# Side-chain replacements in a minibinder against ribosomal protein bS6

The target is bacterial small ribosomal subunit protein bS6.

Target sequence: MRKYETIFILDPDLEEGAAQSAIEKIKGIITQGNGEILKVEDWGKRKLAYEVKKKSKGHYILIHFSGTPALLSELERNFRVMDAVIKFQSVRLDERGAPTSGGTVPDDQTEEVTEESA

Starting minibinder: GPLIEVKEIYLHEARDENGRIVYNYLIEGRAKSDSERVFKEAVKLFKKIAEEVKKEYGLEDKKILDPQAFVKDGNLIILGQLQ

Folding the sequences together gives this model.
Amino acid sequence: MRKYETIFILDPDLEEGAAQSAIEKIKGIITQGNGEILKVEDWGKRKLAYEVKKKSKGHYILIHFSGTPALLSELERNFRVMDAVIKFQSVRLDERGAPTSGGTVPDDQTEEVTEESA
Amino acid sequence: GPLIEVKEIYLHEARDENGRIVYNYLIEGRAKSDSERVFKEAVKLFKKIAEEVKKEYGLEDKKILDPQAFVKDGNLIILGQLQ
Repeated sequence: MRKYETIFILDPDLEEGAAQSAIEKIKGIITQGNGEILKVEDWGKRKLAYEVKKKSKGHYILIHFSGTPALLSELERNFRVMDAVIKFQSVRLDERGAPTSGGTVPDDQTEEVTEESA
Repeated sequence: GPLIEVKEIYLHEARDENGRIVYNYLIEGRAKSDSERVFKEAVKLFKKIAEEVKKEYGLEDKKILDPQAFVKDGNLIILGQLQ
């Protein structure tokens, strides 16, 4: 069992019922694959930094879950064939990423004398 | 306090639809606001972190894709990928 975070972005033009149905289908894939949903956050419709499938907005859903790598593979396979899903990305939460080179961004409105790290 | 503060960085080796290895980033943190200024600085921060990771992990052949970034209730998420 591994701990994952998956973010998937739904087509912003889906009707509310269709969007909710897509979310429930994804949650069902996790539970039917003997995974455990730890958290679900609906971040709503947000402007995308760049267009995805010719959409400038997306409906962001974040799920934390525990499961096997096989469950994650199955979940992502389903994302690829669901027309409602325009983008998805998963990470493993129980592995630490690469080190940060700074970890903060100073507020320019607060005068700072510290040299910028590279 | 700082405009952006990183709390966690996750890097996960994944596969694209063609089976090629990619590296997904999830950066979680705090941000002062959901302004365009915060977004621009988040993108710069991601690219800086990604360049360091490429060097440290021997991933110089990977391309840093432009990330998505967003803020909700002071929580910052940056989604990035090396491809």

All structures and binding effects described here are computed predictions, not experimental measurements.

## His12→Trp/Glu17→Asp

With His12→Trp/Glu17→Asp, the modelled interaction gets weaker. In the starting binder, His12 on the first strand rests against target Val91 and Arg92, while loop residue Glu17 only grazes target Arg80. The mutant cannot be placed reliably on the target. A bulky indole may not fit where the imidazole sat, but either replacement could be responsible. The starting design remains the current lead.

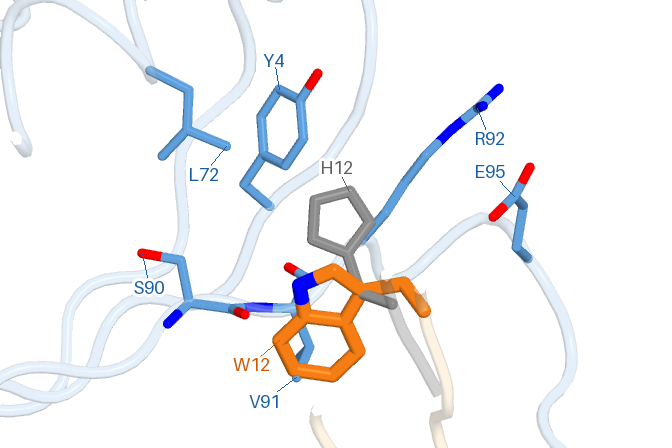
His12→Trp laid onto the earlier design's pose, with the old side chain gray, the new one orange and target residues, including Val91 and Arg92, blue. Here and below, any dashes link polar atoms that lie close in one sampled model; the text follows the consensus of the predictions, so the two can differ.

## His12→Val/Glu52→His

The modelled interaction becomes far weaker with His12→Val/Glu52→His. Binder Glu52, in the helix, hydrogen bonds to both the backbone and side chain of target Ser101. Histidine may be unable to reproduce those bonds, and valine may cover target Val91 and Arg92 less well than His12 does. No dependable pose emerges to test either idea, and the pair is dropped.

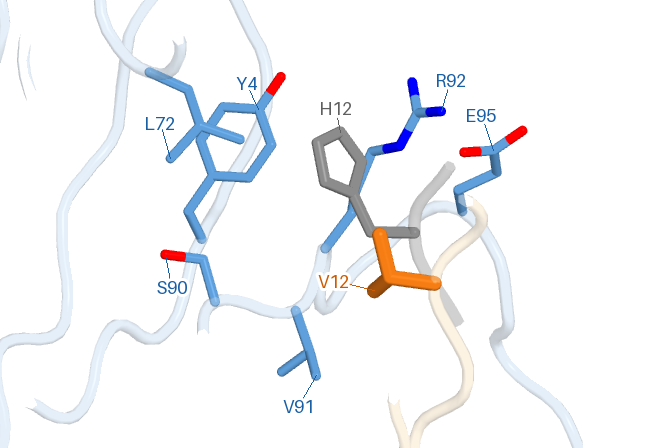
His12→Val near target Ser90, Val91, Arg92 and Glu95.

## Glu41→Ile/Lys72→Met

Glu41→Ile/Lys72→Met leaves the modelled interaction about the same. Binder helix position 41 trades contact with target Val105 for Thr110. On the third strand, methionine loses the lysine's hydrogen bond to the target Asp42 backbone, but stays against target Trp43 and reaches Arg46. These exchanges may cancel out, and neither replacement is kept.

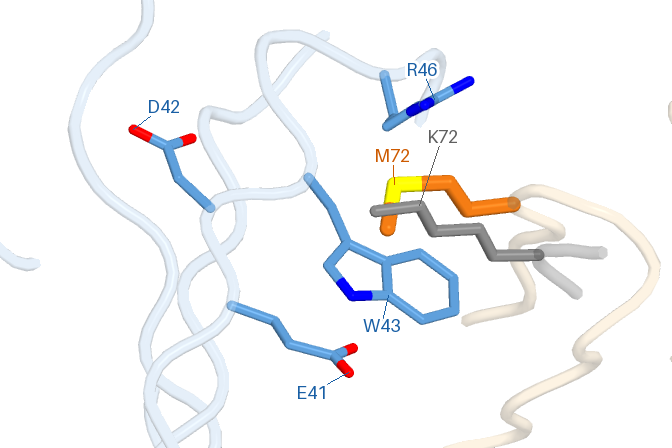
Lys72→Met beside target Asp42, Trp43 and Arg46.

## Arg15→Trp

Arg15→Trp makes little difference to the modelled interaction and is not carried forward. This first-strand residue hydrogen bonds to target Arg80 through its backbone, which tryptophan can do just as well. A new hydrogen bond from binder His12 to target Glu95 brings no evident benefit.

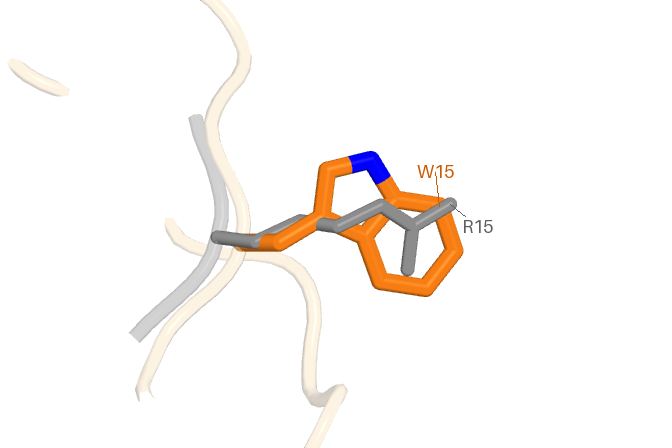
Arg15→Trp, with no target residue near enough to be drawn.

## Lys48→Tyr

After Lys48→Tyr, the modelled interaction is essentially unchanged. Neither side chain makes lasting contact with the target from this helix position, which probably explains why swapping a positive charge for an aromatic ring matters so little. The current lead keeps its lysine.

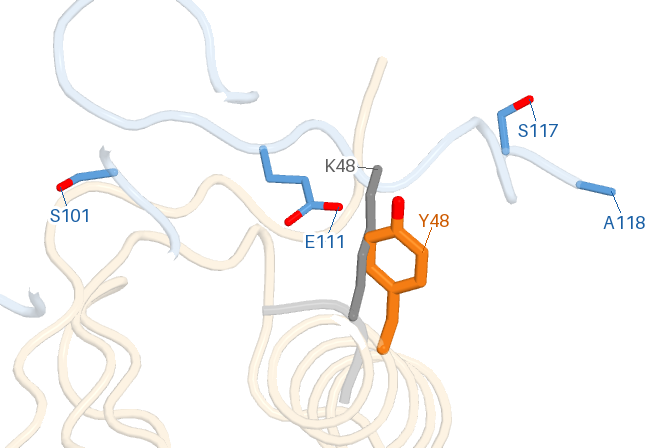
Lys48→Tyr with target Ser101, Glu111, Ser117 and Ala118.

## Tyr10→Glu/Gly80→Asp

The mutant Tyr10→Glu/Gly80→Asp has a much weaker modelled interaction and is set aside. Binder Tyr10 lies against hydrophobic target Val91 and Leu93, and Gly80, on the binder's fourth strand, hydrogen bonds through its backbone to target Gln89. The mutant has no trustworthy pose. A carboxylate is plausibly costly against the hydrophobic patch, and aspartate could crowd the glycine site, but their effects cannot be separated.

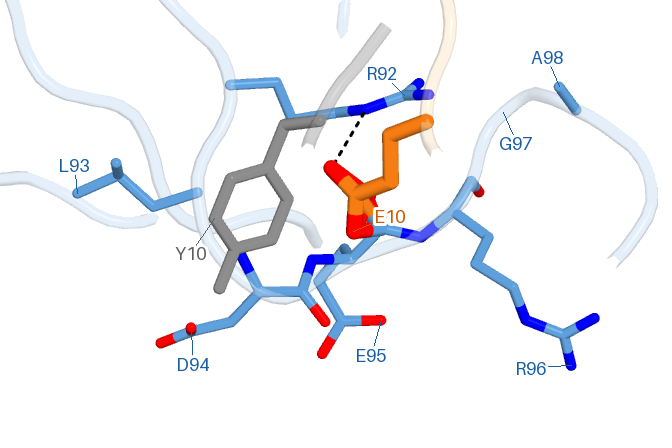
Tyr10→Glu alongside the target segment from Arg92 to Ala98.

## Glu5→Phe

The modelled interaction holds steady with Glu5→Phe. On the binder's first strand, Glu5 only brushes target Gly103 and Thr104, and phenylalanine finds no stable partner. The pose shifts: binder Tyr57 meets target Pro106, while binder Val71 loses its backbone hydrogen bond to target Arg46. The replacement is not retained.

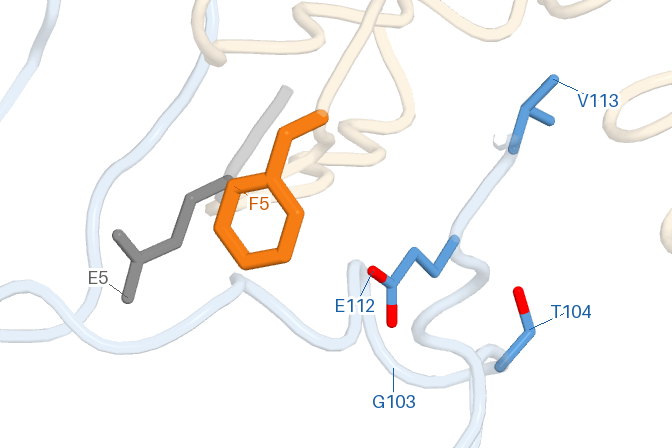
Glu5→Phe near target Gly103, Thr104, Glu112 and Val113.

## Leu3→Met

Leu3→Met neither strengthens nor weakens the modelled interaction appreciably. Both hydrophobic side chains lie against target Val105 and Asp107, and this loop position keeps its main-chain hydrogen bond with Val105. Added contacts elsewhere, including binder Ile9 against target Ala98, do not tip the balance, so leucine stays.

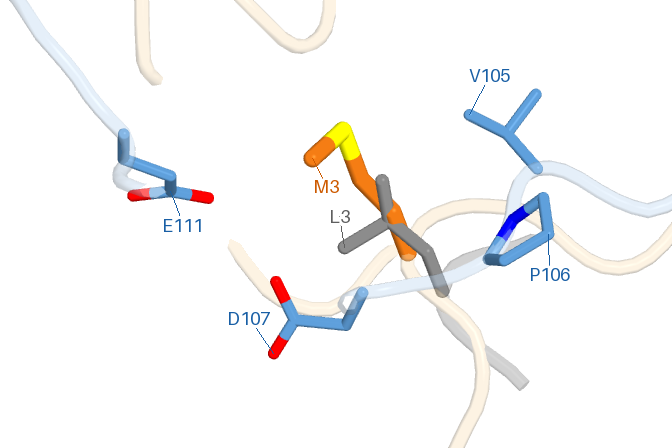
Leu3→Met beside target Val105, Pro106 and Asp107.

## Glu28→Ile/Leu79→Ser

Combining Glu28→Ile/Leu79→Ser makes the modelled interaction far weaker. Binder Glu28, on the second strand, sits near the like charge of target Glu5, so a neutral residue might be expected to help. However, small, polar serine replaces the fourth-strand leucine that covers target Ile7. That loss may dominate, although the mutant yields no reliable pose and the replacement at 28 could also be at fault. Both are discarded.

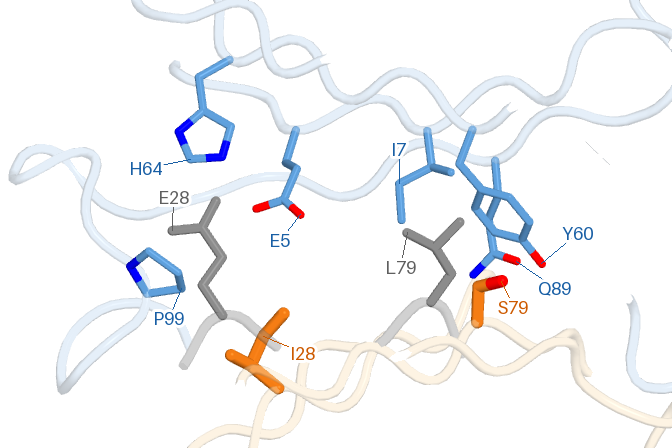
Glu28→Ile/Leu79→Ser with target Glu5, Ile7, Tyr60 and Gln89.

## Leu45→Ile

With Leu45→Ile, the modelled interaction stays roughly level. The helix leucine touches target Val105, whereas isoleucine, which branches nearer the backbone, makes no persistent contact. As the pose shifts, binder Tyr10 reaches target Arg96 and binder Arg15 loses its backbone bond to target Arg80. The starting design is still the current lead.

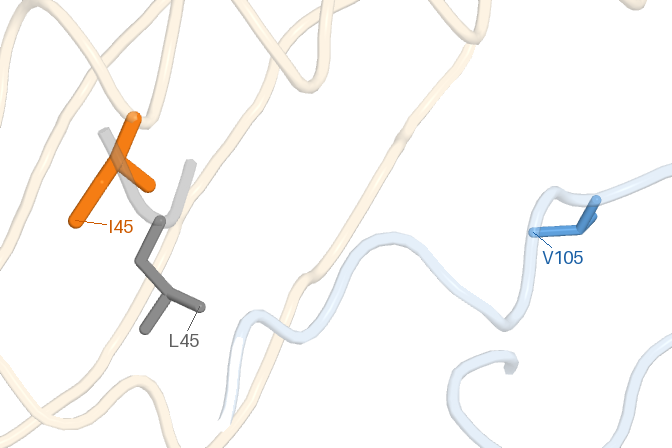
Leu45→Ile next to target Val105.

## Leu79→Phe

With Leu79→Phe, the modelled interaction gets stronger. Leucine contacts only target Ile7, while phenylalanine keeps that contact and extends to target Tyr60, Lys87 and Gln89. The larger, flat ring appears to cover this face of the target's sheet more fully, where even the carbon stems of polar side chains offer packing surface. This mutant becomes the current lead.

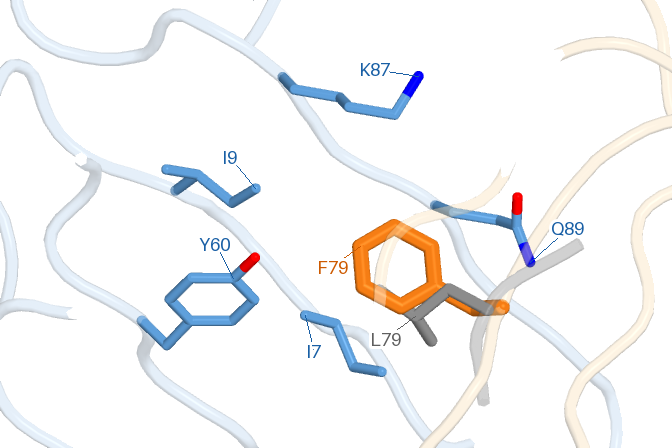
Leu79→Phe among target Ile7, Ile9, Tyr60, Lys87 and Gln89.

## Ala69→Val

Adding Ala69→Val weakens the modelled interaction, so alanine stays. Both residues only skim target Lys47 and Ala49 from the third strand. Around them, binder Glu36 loses its salt bridge to target Lys47, and binder Pro67 leaves target Tyr50 as binder Asp66 and Gln68 gain contacts with it. The branched valine may disturb how the binder seats against this target loop.

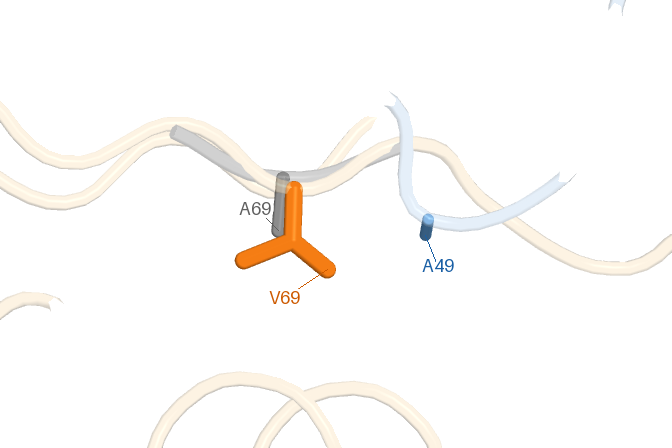
Ala69→Val beside target Ala49.

## Tyr57→Trp

Tyr57→Trp has no clear effect on the modelled interaction. The helix tyrosine makes glancing contact with target Gly97, and the larger tryptophan leans on target Arg96. Contact with this probably flexible loop seems to add little, and the current lead stands.

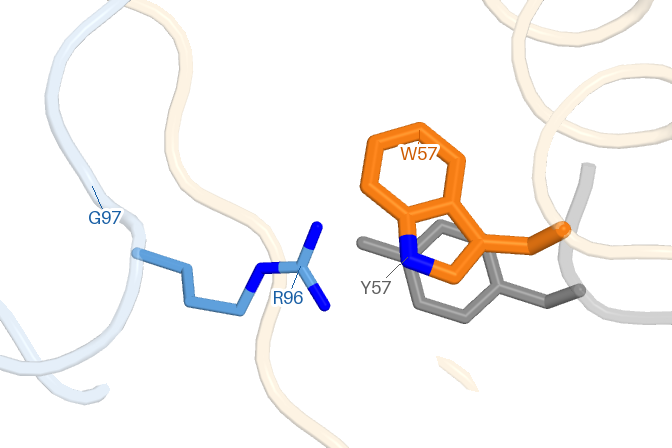
Tyr57→Trp near target Arg96 and Gly97.

## Phe70→Ile

The modelled interaction is about as strong with Phe70→Ile as without it. Isoleucine preserves this third-strand position's contacts with target Trp43 and Tyr60 and adds Arg46. Among other changes, binder Ile77 gains contact with target Ile7, while binder Lys72 loses its bond to the target Asp42 backbone. An aromatic ring thus seems dispensable here, though the replacement is not adopted.

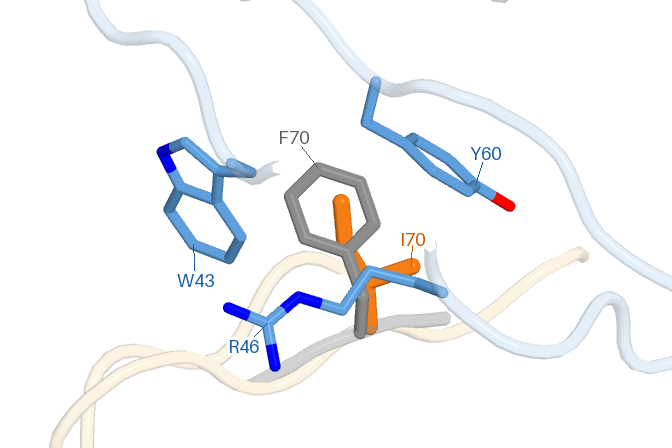
Phe70→Ile with target Trp43, Arg46 and Tyr60.

## Ile49→Ala

Ile49→Ala leaves the modelled interaction much as it was. Neither residue engages the target consistently from the helix, so the changes are indirect. Binder Phe39 and Phe46 gain contacts with target Lys47 and Tyr50, respectively, while binder Asp66 no longer rests on that tyrosine. The rearrangement brings no net advantage, and isoleucine is retained.

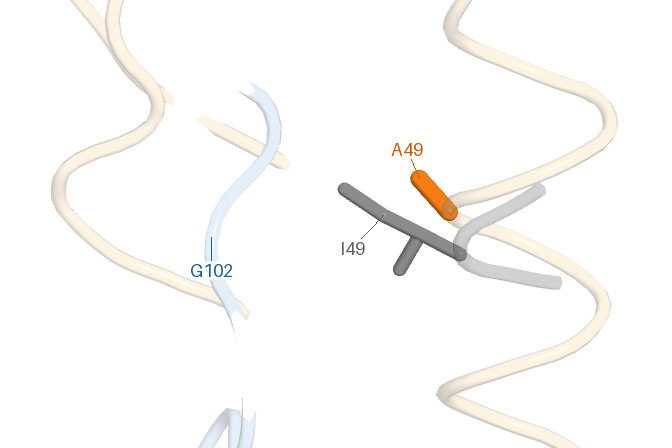
Ile49→Ala near target Gly102.

## Tyr25→Leu

Tyr25→Leu strengthens the modelled interaction. This second-strand position makes the same backbone hydrogen bond to target Gln89 with either side chain. Elsewhere, binder Tyr57 gains contact with target Ala98 and binder Leu26 loses contact with target Glu5. These contacts do not clearly explain the gain. The mutant, carrying Leu25 and Phe79, becomes the current lead.

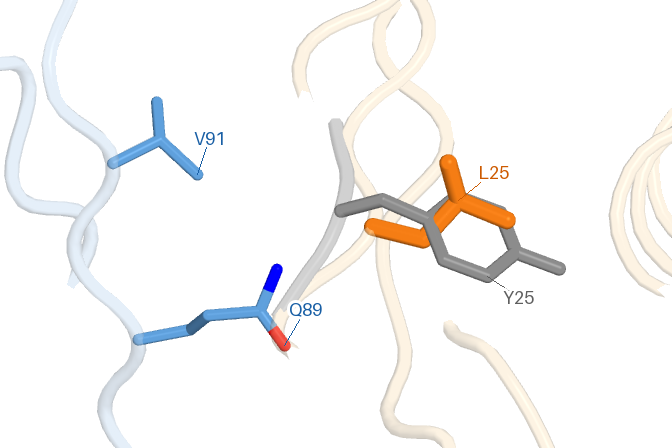
Tyr25→Leu beside target Gln89 and Val91.

## Asp66→Phe

The modelled interaction gets weaker with Asp66→Phe. Both residues lie against target Tyr50 from a binder loop, so the contacts offer no explanation. Aspartate may suit the loop's shape or its exposure to water better than a large hydrophobic ring does. The current lead keeps Asp66.

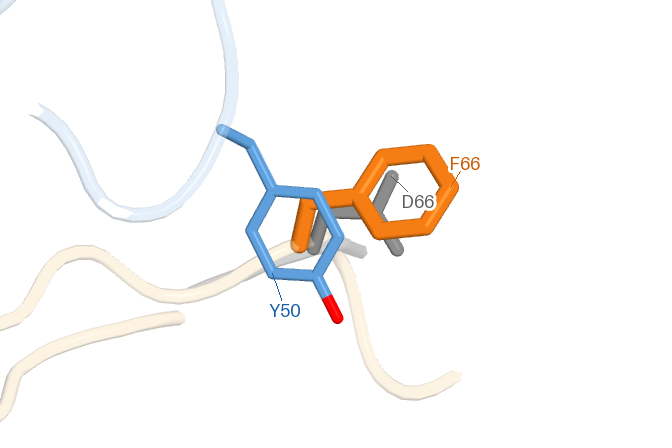
Asp66→Phe next to target Tyr50.

## Ala69→Ser/Phe70→Ala

With Ala69→Ser/Phe70→Ala, the modelled interaction becomes far stronger, and both replacements are kept. Binder position 69 remains marginal, brushing target Lys47 and Tyr60 instead of Ala49 and Tyr60. Alanine at 70 gives up target Ile7 but still meets Trp43 and Tyr60. Meanwhile, binder Asp34 gains a salt bridge to target Arg46, and binder Phe39 settles against target Lys47 and Leu48. Less bulk at 70 may let neighbouring surfaces close together, but neither replacement is tested alone, so the credit belongs to the pair.

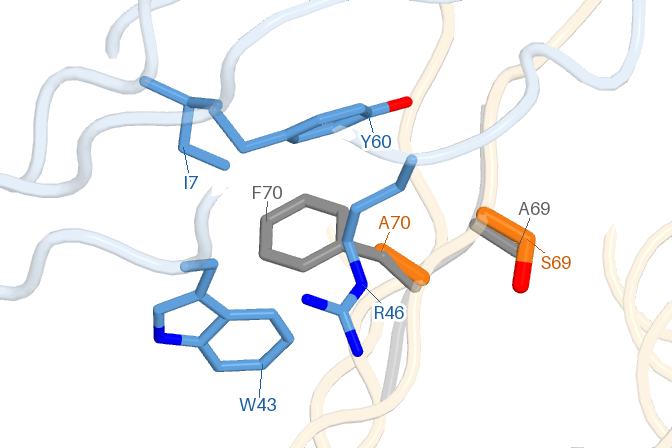
Ala69→Ser/Phe70→Ala with target Ile7, Trp43, Arg46 and Tyr60.

## Tyr25→Leu/Ala69→Ser/Phe70→Ala/Leu79→Phe

The best design of the series carries these four replacements. Its modelled interaction is far stronger than the starting design's, and its interface is predicted with confidence.

Final sequence: GPLIEVKEIYLHEARDENGRIVYNLLIEGRAKSDSERVFKEAVKLFKKIAEEVKKEYGLEDKKILDPQSAVKDGNLIIFGQLQ

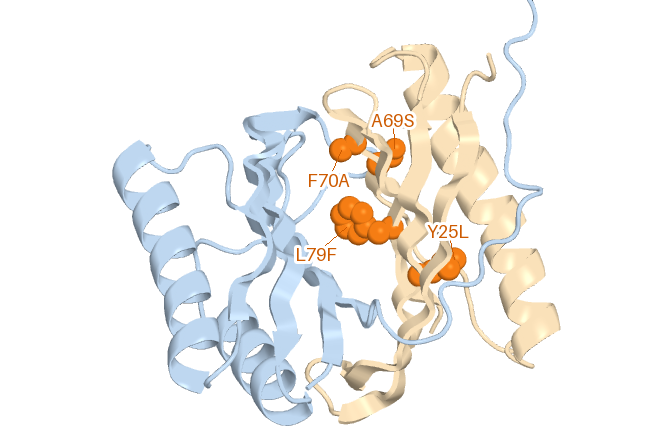
The whole final complex, with the target pale blue, the binder pale orange and side chains that differ from the start as orange spheres.

## What bS6 wants from a binder

The predictions favor hydrophobic cover for the target's sheet, sized to each site. Binder position 79 suits phenylalanine, which spans target Ile7, Tyr60 and Gln89. Position 70 needs no ring against target Trp43 and Tyr60, and does best as alanine paired with Ser69. Binder Ile77 adds contact with target Trp43, Tyr60 and Leu62, while binder Tyr10, His12 and Leu26 gather around target Val91.

Backbone hydrogen bonds link binder positions 3, 4 and 6 to target Val105 and Gly103, position 15 to Arg80, and positions 25 and 80 to Gln89. Positions 3 and 15 tolerate the replacements tried, whereas 25 favors leucine over tyrosine. The best model also pairs opposite charges: binder Asp34 and Glu36 with target Arg46 and Lys47, and binder Lys32 and Arg37 with target Asp107.

The predictions argue against valine at binder position 69 and phenylalanine at 66. With less certainty, because these come from paired replacements, they also disfavor replacing His12 or Glu52, putting acidic residues at 10 and 80, and placing a small polar residue at 79.